Designing a nanobody against an inhibitor of cysteine peptidase

The target is an inhibitor of cysteine peptidase from Pseudomonadota: MSDRVVTRNDQGRTITVQTGDAIVLRIEENLSTGYNWDIAAESGPVLALQHSEHVAATGGLMGCSGMRLLHFVAQAPGSQPIRLQLRRPWDPPNQAIDQFSVTVVVN

The starting binder is a nanobody of 121 residues: QVQLQESGGGLVQAGGSLRLSCTYSGQISSNSILGWFRQAPGKERETVATILYSDGGTQYADAVKGRFTISRDNAKDTVYLEMNSLKPEDTAVYYCASIYITGLGRSQVNWGQGTQVTVSS

This is the structural model for those sequences.
Amino acid sequence: MSDRVVTRNDQGRTITVQTGDAIVLRIEENLSTGYNWDIAAESGPVLALQHSEHVAATGGLMGCSGMRLLHFVAQAPGSQPIRLQLRRPWDPPNQAIDQFSVTVVVN
Amino acid sequence: QVQLQESGGGLVQAGGSLRLSCTYSGQISSNSILGWFRQAPGKERETVATILYSDGGTQYADAVKGRFTISRDNAKDTVYLEMNSLKPEDTAVYYCASIYITGLGRSQVNWGQGTQVTVSS
Repeated sequence: MSDRVVTRNDQGRTITVQTGDAIVLRIEENLSTGYNWDIAAESGPVLALQHSEHVAATGGLMGCSGMRLLHFVAQAPGSQPIRLQLRRPWDPPNQAIDQFSVTVVVN
Repeated sequence: QVQLQESGGGLVQAGGSLRLSCTYSGQISSNSILGWFRQAPGKERETVATILYSDGGTQYADAVKGRFTISRDNAKDTVYLEMNSLKPEDTAVYYCASIYITGLGRSQVNWGQGTQVTVSS
């Protein structure tokens, strides 16, 4: 059992892991703007989202970017995408300004 | 559930000033944003100013930069909008809101009832 870290550099790639592996997605966001990384409603039996958290920037400057951490477990063999959109909650639907995706293959 | 109540709206002449207040009750998380929004007749609601609860970081619409200031007083559970150099185009219903950001597509926006600001020329 091992942790796999996924970042912006993995955009569009296929990531292969084993059943039982943990996946941590780390991606920059600045919450003071309201733009945050939301999961684009992808669900399935292959990955289980354990939790989501925001980690503030080191140094504590107001309005600085921090990191969104999404924690998944590869719970079954198969293939499942992770798709994120950078959007503000108070904007109308489909007003994302950025997108991120990877495909996770679990053996 | 967060409840929000605005006050301080009214009629003011162009060039004048107003301070809006928004008192809130309920649980505010560190991932929450408090903000002021406005809607003029026949127009879509737009963002005016926001403040991140955790660090106090602010953002402003271009149309109000340098004229409006958002601030908060955590001891009074209140967020303010100081509006200076008011223009007729600032006329709108002003709404306070709290936004709880989850990062799971389930972020929650709670709106106040609004307060009217009318700027006469």

Numbering runs sequentially along each chain and follows no antibody scheme. At the site, target Pro89 and Trp90 sit in a loop that meets the nanobody's framework and its binding loops CDR1 and CDR3. CDR2 covers the target's helical Leu31 to Thr33 and its loop residue Met62, while CDR3 also reaches the strands bearing Asn36, Asp38 and Ser52. All structures and binding outcomes here are computed, not measured. Each step starts from the working design, the best so far.

1. What happens with Ile99→Leu, at a CDR3 residue resting against target Pro89 and Trp90? Result: a large predicted loss. No reliable binding arrangement emerges. Since leucine matches isoleucine in size, the position of the branch probably matters.

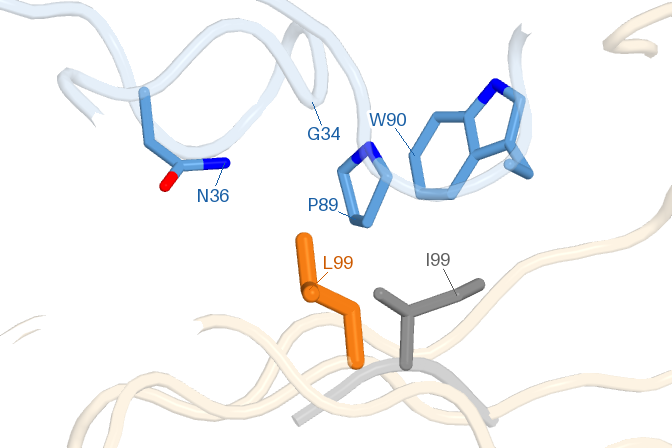
Ile99→Leu near target Pro89 and Trp90, with the old side chain gray, the new one orange and target residues blue. Dashes in these pictures mark polar contacts in a single prediction; the text goes by what most predictions agree on, which may be fewer bonds.

2. How does Asp55→Ser + Thr102→Asn + Ser107→Ala fare? In CDR2, Asp55 touches target Met62 and hydrogen-bonds to the Gly63 backbone. In CDR3, Thr102 grazes target Ser52 and Arg68, and Ser107 touches Pro89. Result: predicted binding is weaker. Ser55 holds no steady contact and some packing elsewhere disappears, but no swap can be blamed individually.

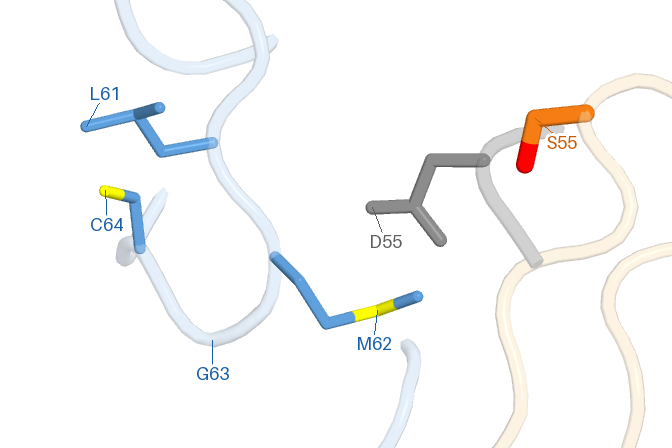
Asp55→Ser near target Met62 and Gly63.

3. What does Gly105→Arg do in CDR3, where the glycine backbone hydrogen-bonds to target Asp38? Result: the nanobody is predicted to bind more tightly, and the swap is kept. Arginine forms a salt bridge with target Asp38, lies against Ala40 and hydrogen-bonds to Gln85. Binder Gly103 gains backbone hydrogen bonds to target Asn36 and Ile39. Together these likely outweigh the nearby positive charge of target Arg87 and the packing lost by binder Leu104.

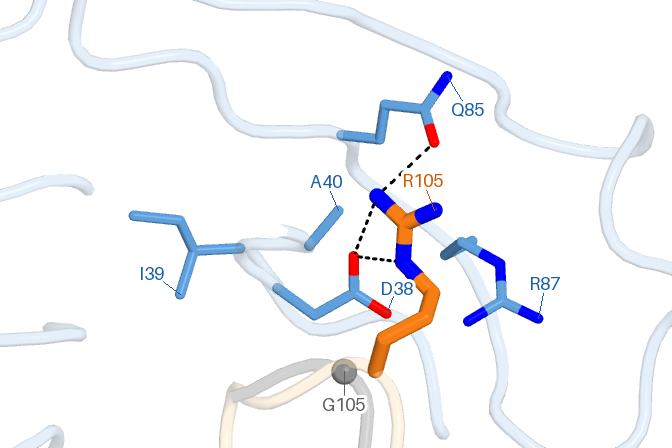
Gly105→Arg near target Asp38, Ala40, Gln85 and Arg87.

4. What if Arg105→Phe replaces that partner of target Asp38 with an aromatic ring? Result: predicted affinity decreases, so arginine stays. Phenylalanine only brushes target Asp38 and Ile39, and binder Gly103 loses its new bonds. Bulk apparently cannot replace charge and hydrogen bonding.

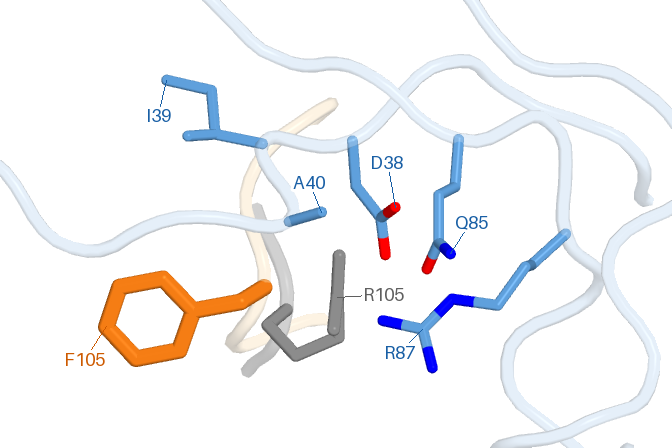
Arg105→Phe near target Asp38 and Ile39.

5. What follows from Gly57→Asn, at a CDR2 residue that skims target Ser32, Met62 and Gly63? Result: predicted binding is about the same, and the swap is not kept. Asparagine merely grazes target Ser32. Binder Asp55 loses its hold on target Met62 and Gly63, seemingly at little cost.

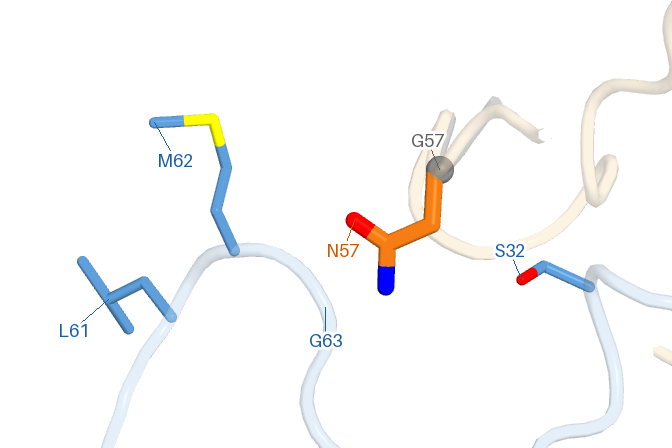
Gly57→Asn near target Ser32, Met62 and Gly63.

6. How does Ile101→Leu affect CDR3, where isoleucine lies against target Leu31, Gly34 and Asn36? Result: a predicted gain, and Leu101 joins the working design. It retains those contacts, reaches target Pro89 and hydrogen-bonds through its backbone to Arg68. Branching farther from the backbone seems to suit this surface.

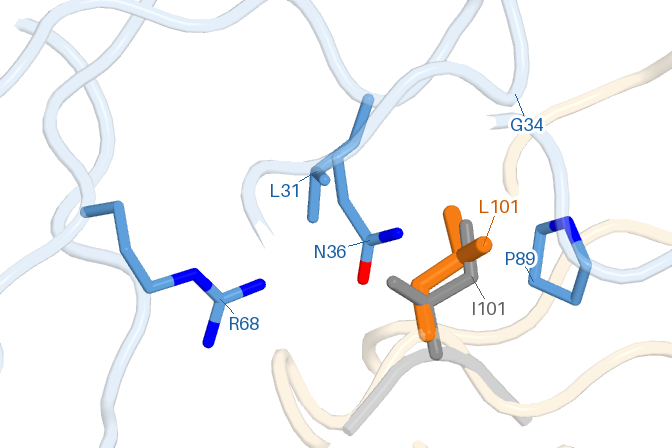
Ile101→Leu near target Leu31, Asn36, Arg68 and Pro89.

7. What comes of Gly56→Ile, at a CDR2 residue in faint contact with target Met62? Result: predicted binding is much weaker. Ile56 makes a backbone hydrogen bond with target Gly63, but binder Asn31, Ile33 and Asp55 all lose packing. The loop may need glycine's small size or flexibility.

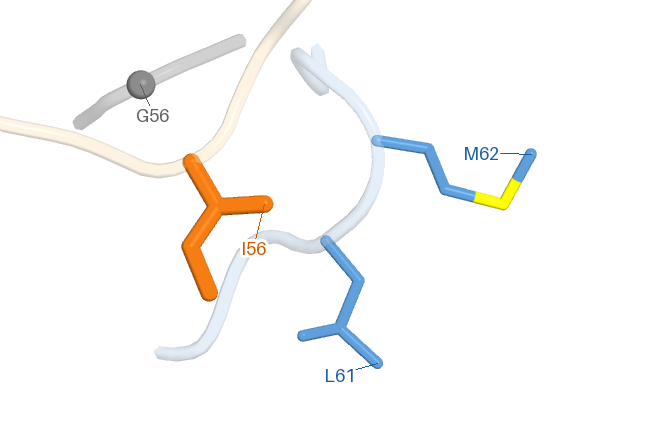
Gly56→Ile near target Leu61 and Met62.

8. What about Leu52→Ile in CDR2, where leucine covers target Leu31 and Ser32? Result: predicted affinity decreases sharply. Isoleucine keeps only the Ser32 contact, and CDR1 loses packing on target Leu31 and Gly34. Leucine's shape is probably needed to reach across this helical patch.

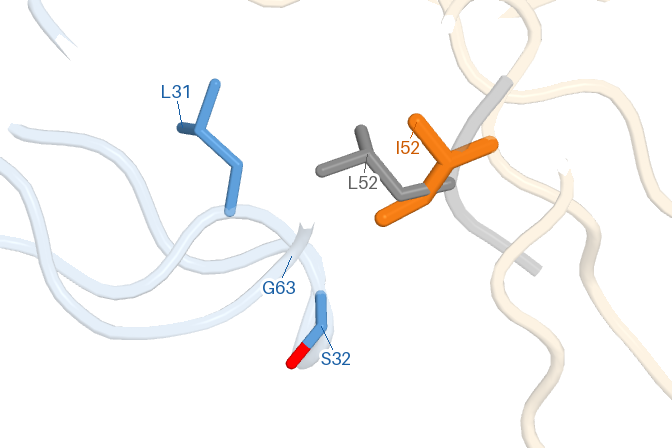
Leu52→Ile near target Leu31 and Ser32.

9. How does Ile99→Val fare against target Pro89 and Trp90? Result: predicted affinity is essentially unchanged, and Ile99 stays. Valine preserves both contacts, though binder Ser107 slips off target Pro89. Unlike leucine, valine shares isoleucine's branch at the beta carbon, next to the backbone, which may explain the tolerance.

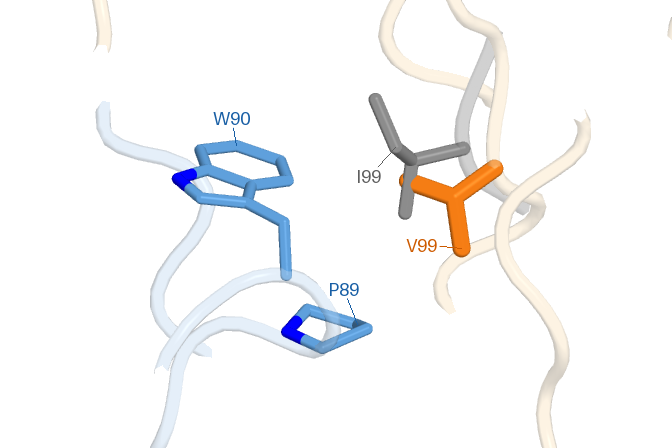
Ile99→Val near target Pro89 and Trp90.

10. What happens with Gly57→Asn + Tyr100→Arg + Gln108→Phe? Gly57 skims target Ser32, Met62 and Gly63, while neither CDR3 residue has a steady contact. Result: the combination is predicted to strengthen binding, and all three swaps are carried forward. Asn57 settles against target Ser32 and Met62 as binder Asp55 loosens its hold. Arg100 grazes target Pro89, and Phe108 finds no lasting partner. Asn57 alone makes little difference in step 5, so the source of the gain is unresolved.

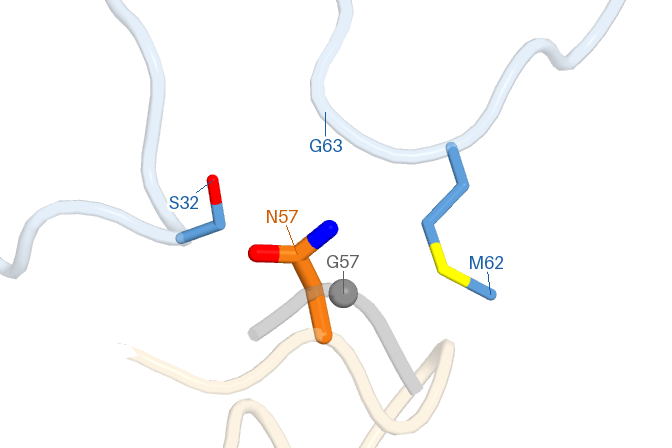
Gly57→Asn near target Ser32, Met62 and Gly63.

11. What does Arg105→Gly do now? Arginine engages target Asp38, Ala40, Gln85 and Arg87, and its backbone pairs with Ile39. Result: the nanobody is predicted to bind far more weakly. Glycine hardly reaches target Asp38 and Ile39, and binder Gly103 loses its bond to Ile39. This suggests that arginine anchors the surrounding loop.

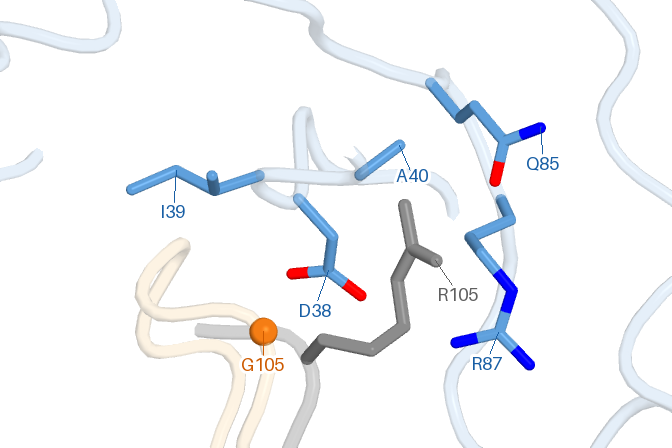
Arg105→Gly near target Asp38, Ile39 and Gln85.

12. What if Leu52→Gly removes the side chain lying on target Leu31 and Ser32? Result: a large predicted loss. Glycine makes no steady contact, and binder Asn31, Asn57 and Val109 lose packing too. As in step 8, leucine appears to support contacts beyond its own.

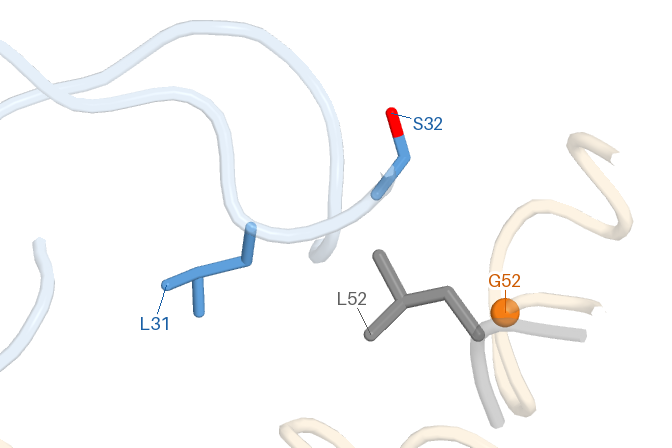
Leu52→Gly near target Leu31 and Ser32.

13. How does Thr102→Ser fare, at a CDR3 residue whose backbone now hydrogen-bonds to target Ser52 and Arg68? Result: the swap is predicted to weaken binding greatly. Only the bond to Arg68 remains. Threonine's methyl group may help hold the backbone in position.

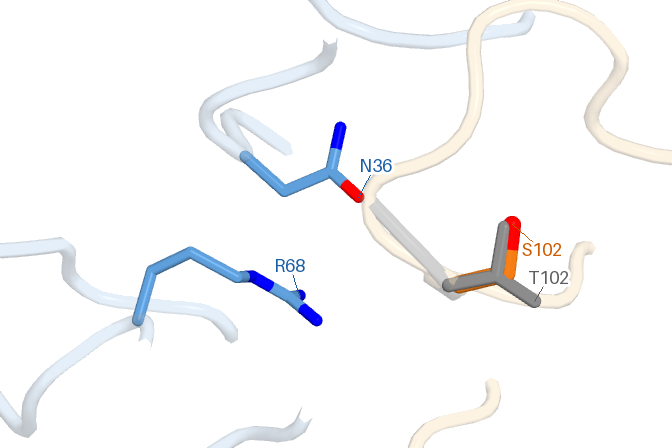
Thr102→Ser near target Asn36 and Arg68.

14. What follows from Gln59→Pro + Leu101→Ile + Leu104→Ile? In CDR2, Gln59 touches target Thr33. In CDR3, Leu101 has its contacts from step 6, and Leu104 touches target Glu42. Result: predicted binding is far weaker. Pro59 and Ile104 add packing, but Ile101 loses target Pro89 and Arg68, and binder Thr102 and Gly103 lose backbone bonds. Reversing step 6 plausibly contributes, though the effects cannot be separated.

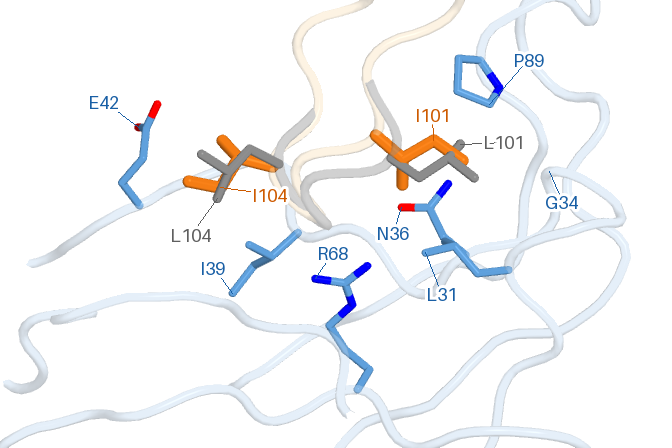
Leu101→Ile + Leu104→Ile near target Leu31, Glu42, Arg68 and Pro89.

15. What does Asp55→Gly do, now that this CDR2 aspartate only brushes target Met62 and Gly63? Result: predicted affinity decreases. Glycine has no steady partner. Binder Leu52 gains contact with target Cys64, but binder Ile33 and Asn57 lose target Gly34 and Met62, respectively. Added flexibility may unsettle the loop.

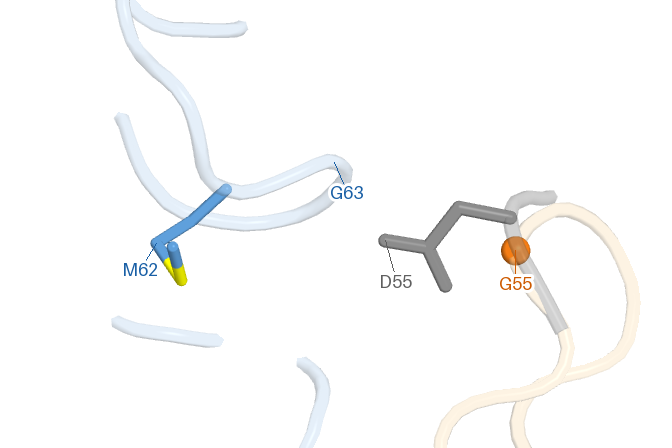
Asp55→Gly near target Met62 and Gly63.

16. What about Val109→Ala, at a CDR3 residue leaning on target Pro89? Result: no appreciable predicted change, and Val109 stays. Alanine loses the contact, while binder Asp55 regains target Met62. Valine's contribution seems small or easily offset.

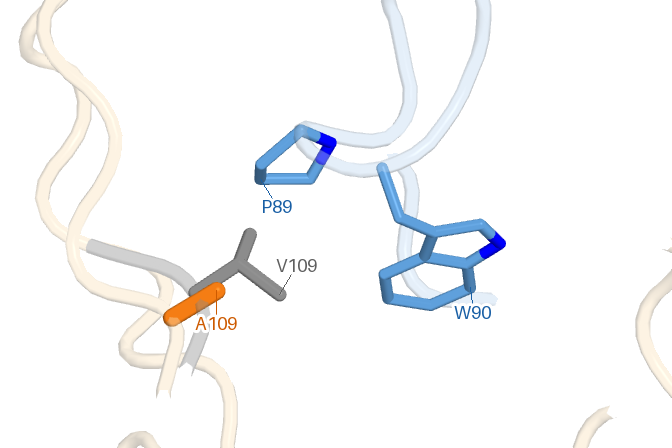
Val109→Ala near target Pro89 and Trp90.

17. What happens with Thr102→Gln, where the backbone bonds to target Ser52 and Arg68? Result: predicted affinity decreases steeply. Both bonds persist, so the contacts do not explain the outcome. Glutamine and serine both lack threonine's beta branch, which may shape the loop.

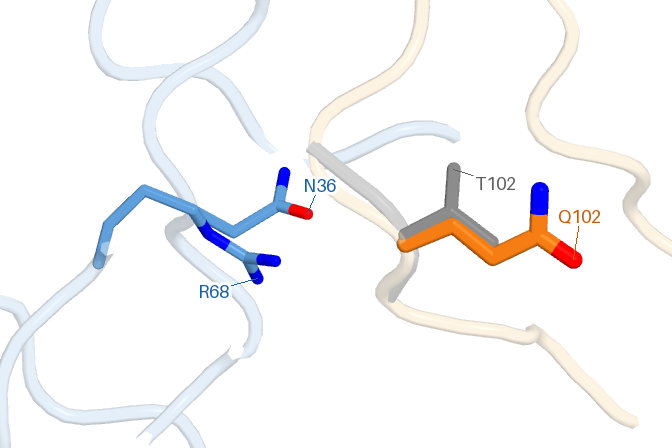
Thr102→Gln near target Asn36 and Arg68.

18. How does Ile99→Arg fare, where isoleucine meets target Pro89 and Trp90? Result: the nanobody is predicted to bind much more weakly, and the working design stands. No dependable bound structure emerges. A long, charged side chain probably fits poorly where compact, beta-branched ones meet these rings.

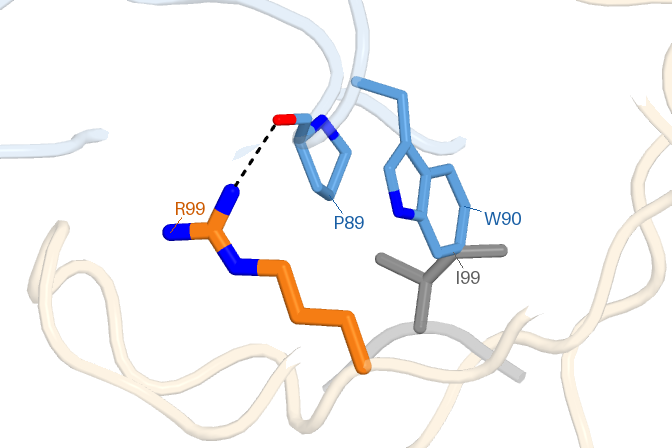
Ile99→Arg near target Pro89 and Trp90.

The best design comes from step 10 and carries Gly57→Asn + Tyr100→Arg + Ile101→Leu + Gly105→Arg + Gln108→Phe. Its interface is modelled with confidence, and it is predicted to bind far more tightly than the starting nanobody.

Its sequence is: QVQLQESGGGLVQAGGSLRLSCTYSGQISSNSILGWFRQAPGKERETVATILYSDGNTQYADAVKGRFTISRDNAKDTVYLEMNSLKPEDTAVYYCASIRLTGLRRSFVNWGQGTQVTVSS

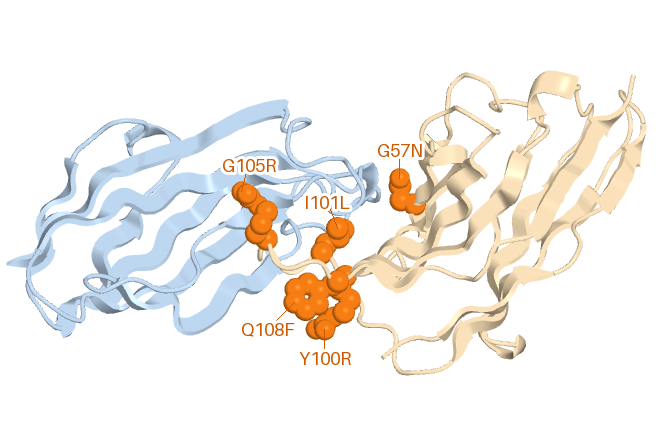
The final complex, with the target pale blue, the binder pale orange and side chains that differ from the start as orange spheres.

What does this target want from a binder? The predictions favor a largely nonpolar cradle for target Trp90, built from binder Ile33, Phe37, Thr50, Ile99 and Trp111, with a hydrogen bond from Thr47. Of these, only position 99 is varied here, and it suits beta-branched isoleucine or valine. Around target Leu31, leucine is favored at binder positions 52 and 101. Along the target's strands, the predictions favor binder Arg105 opposite target Asp38, with binder Thr102 and Gly103 supplying backbone hydrogen bonds. Binder Asn57, Arg100 and Phe108 are supported only as a group, while position 109 tolerates alanine.

The predictions argue against leucine or arginine at binder position 99, isoleucine or glycine at 52, phenylalanine or glycine at 105, and serine or glutamine at 102. They also disfavor isoleucine at 56 and glycine at 55, although the residues replaced hardly meet the target. Above all, they favor matching side-chain shape to each position, since even leucine and isoleucine are not interchangeable on this surface.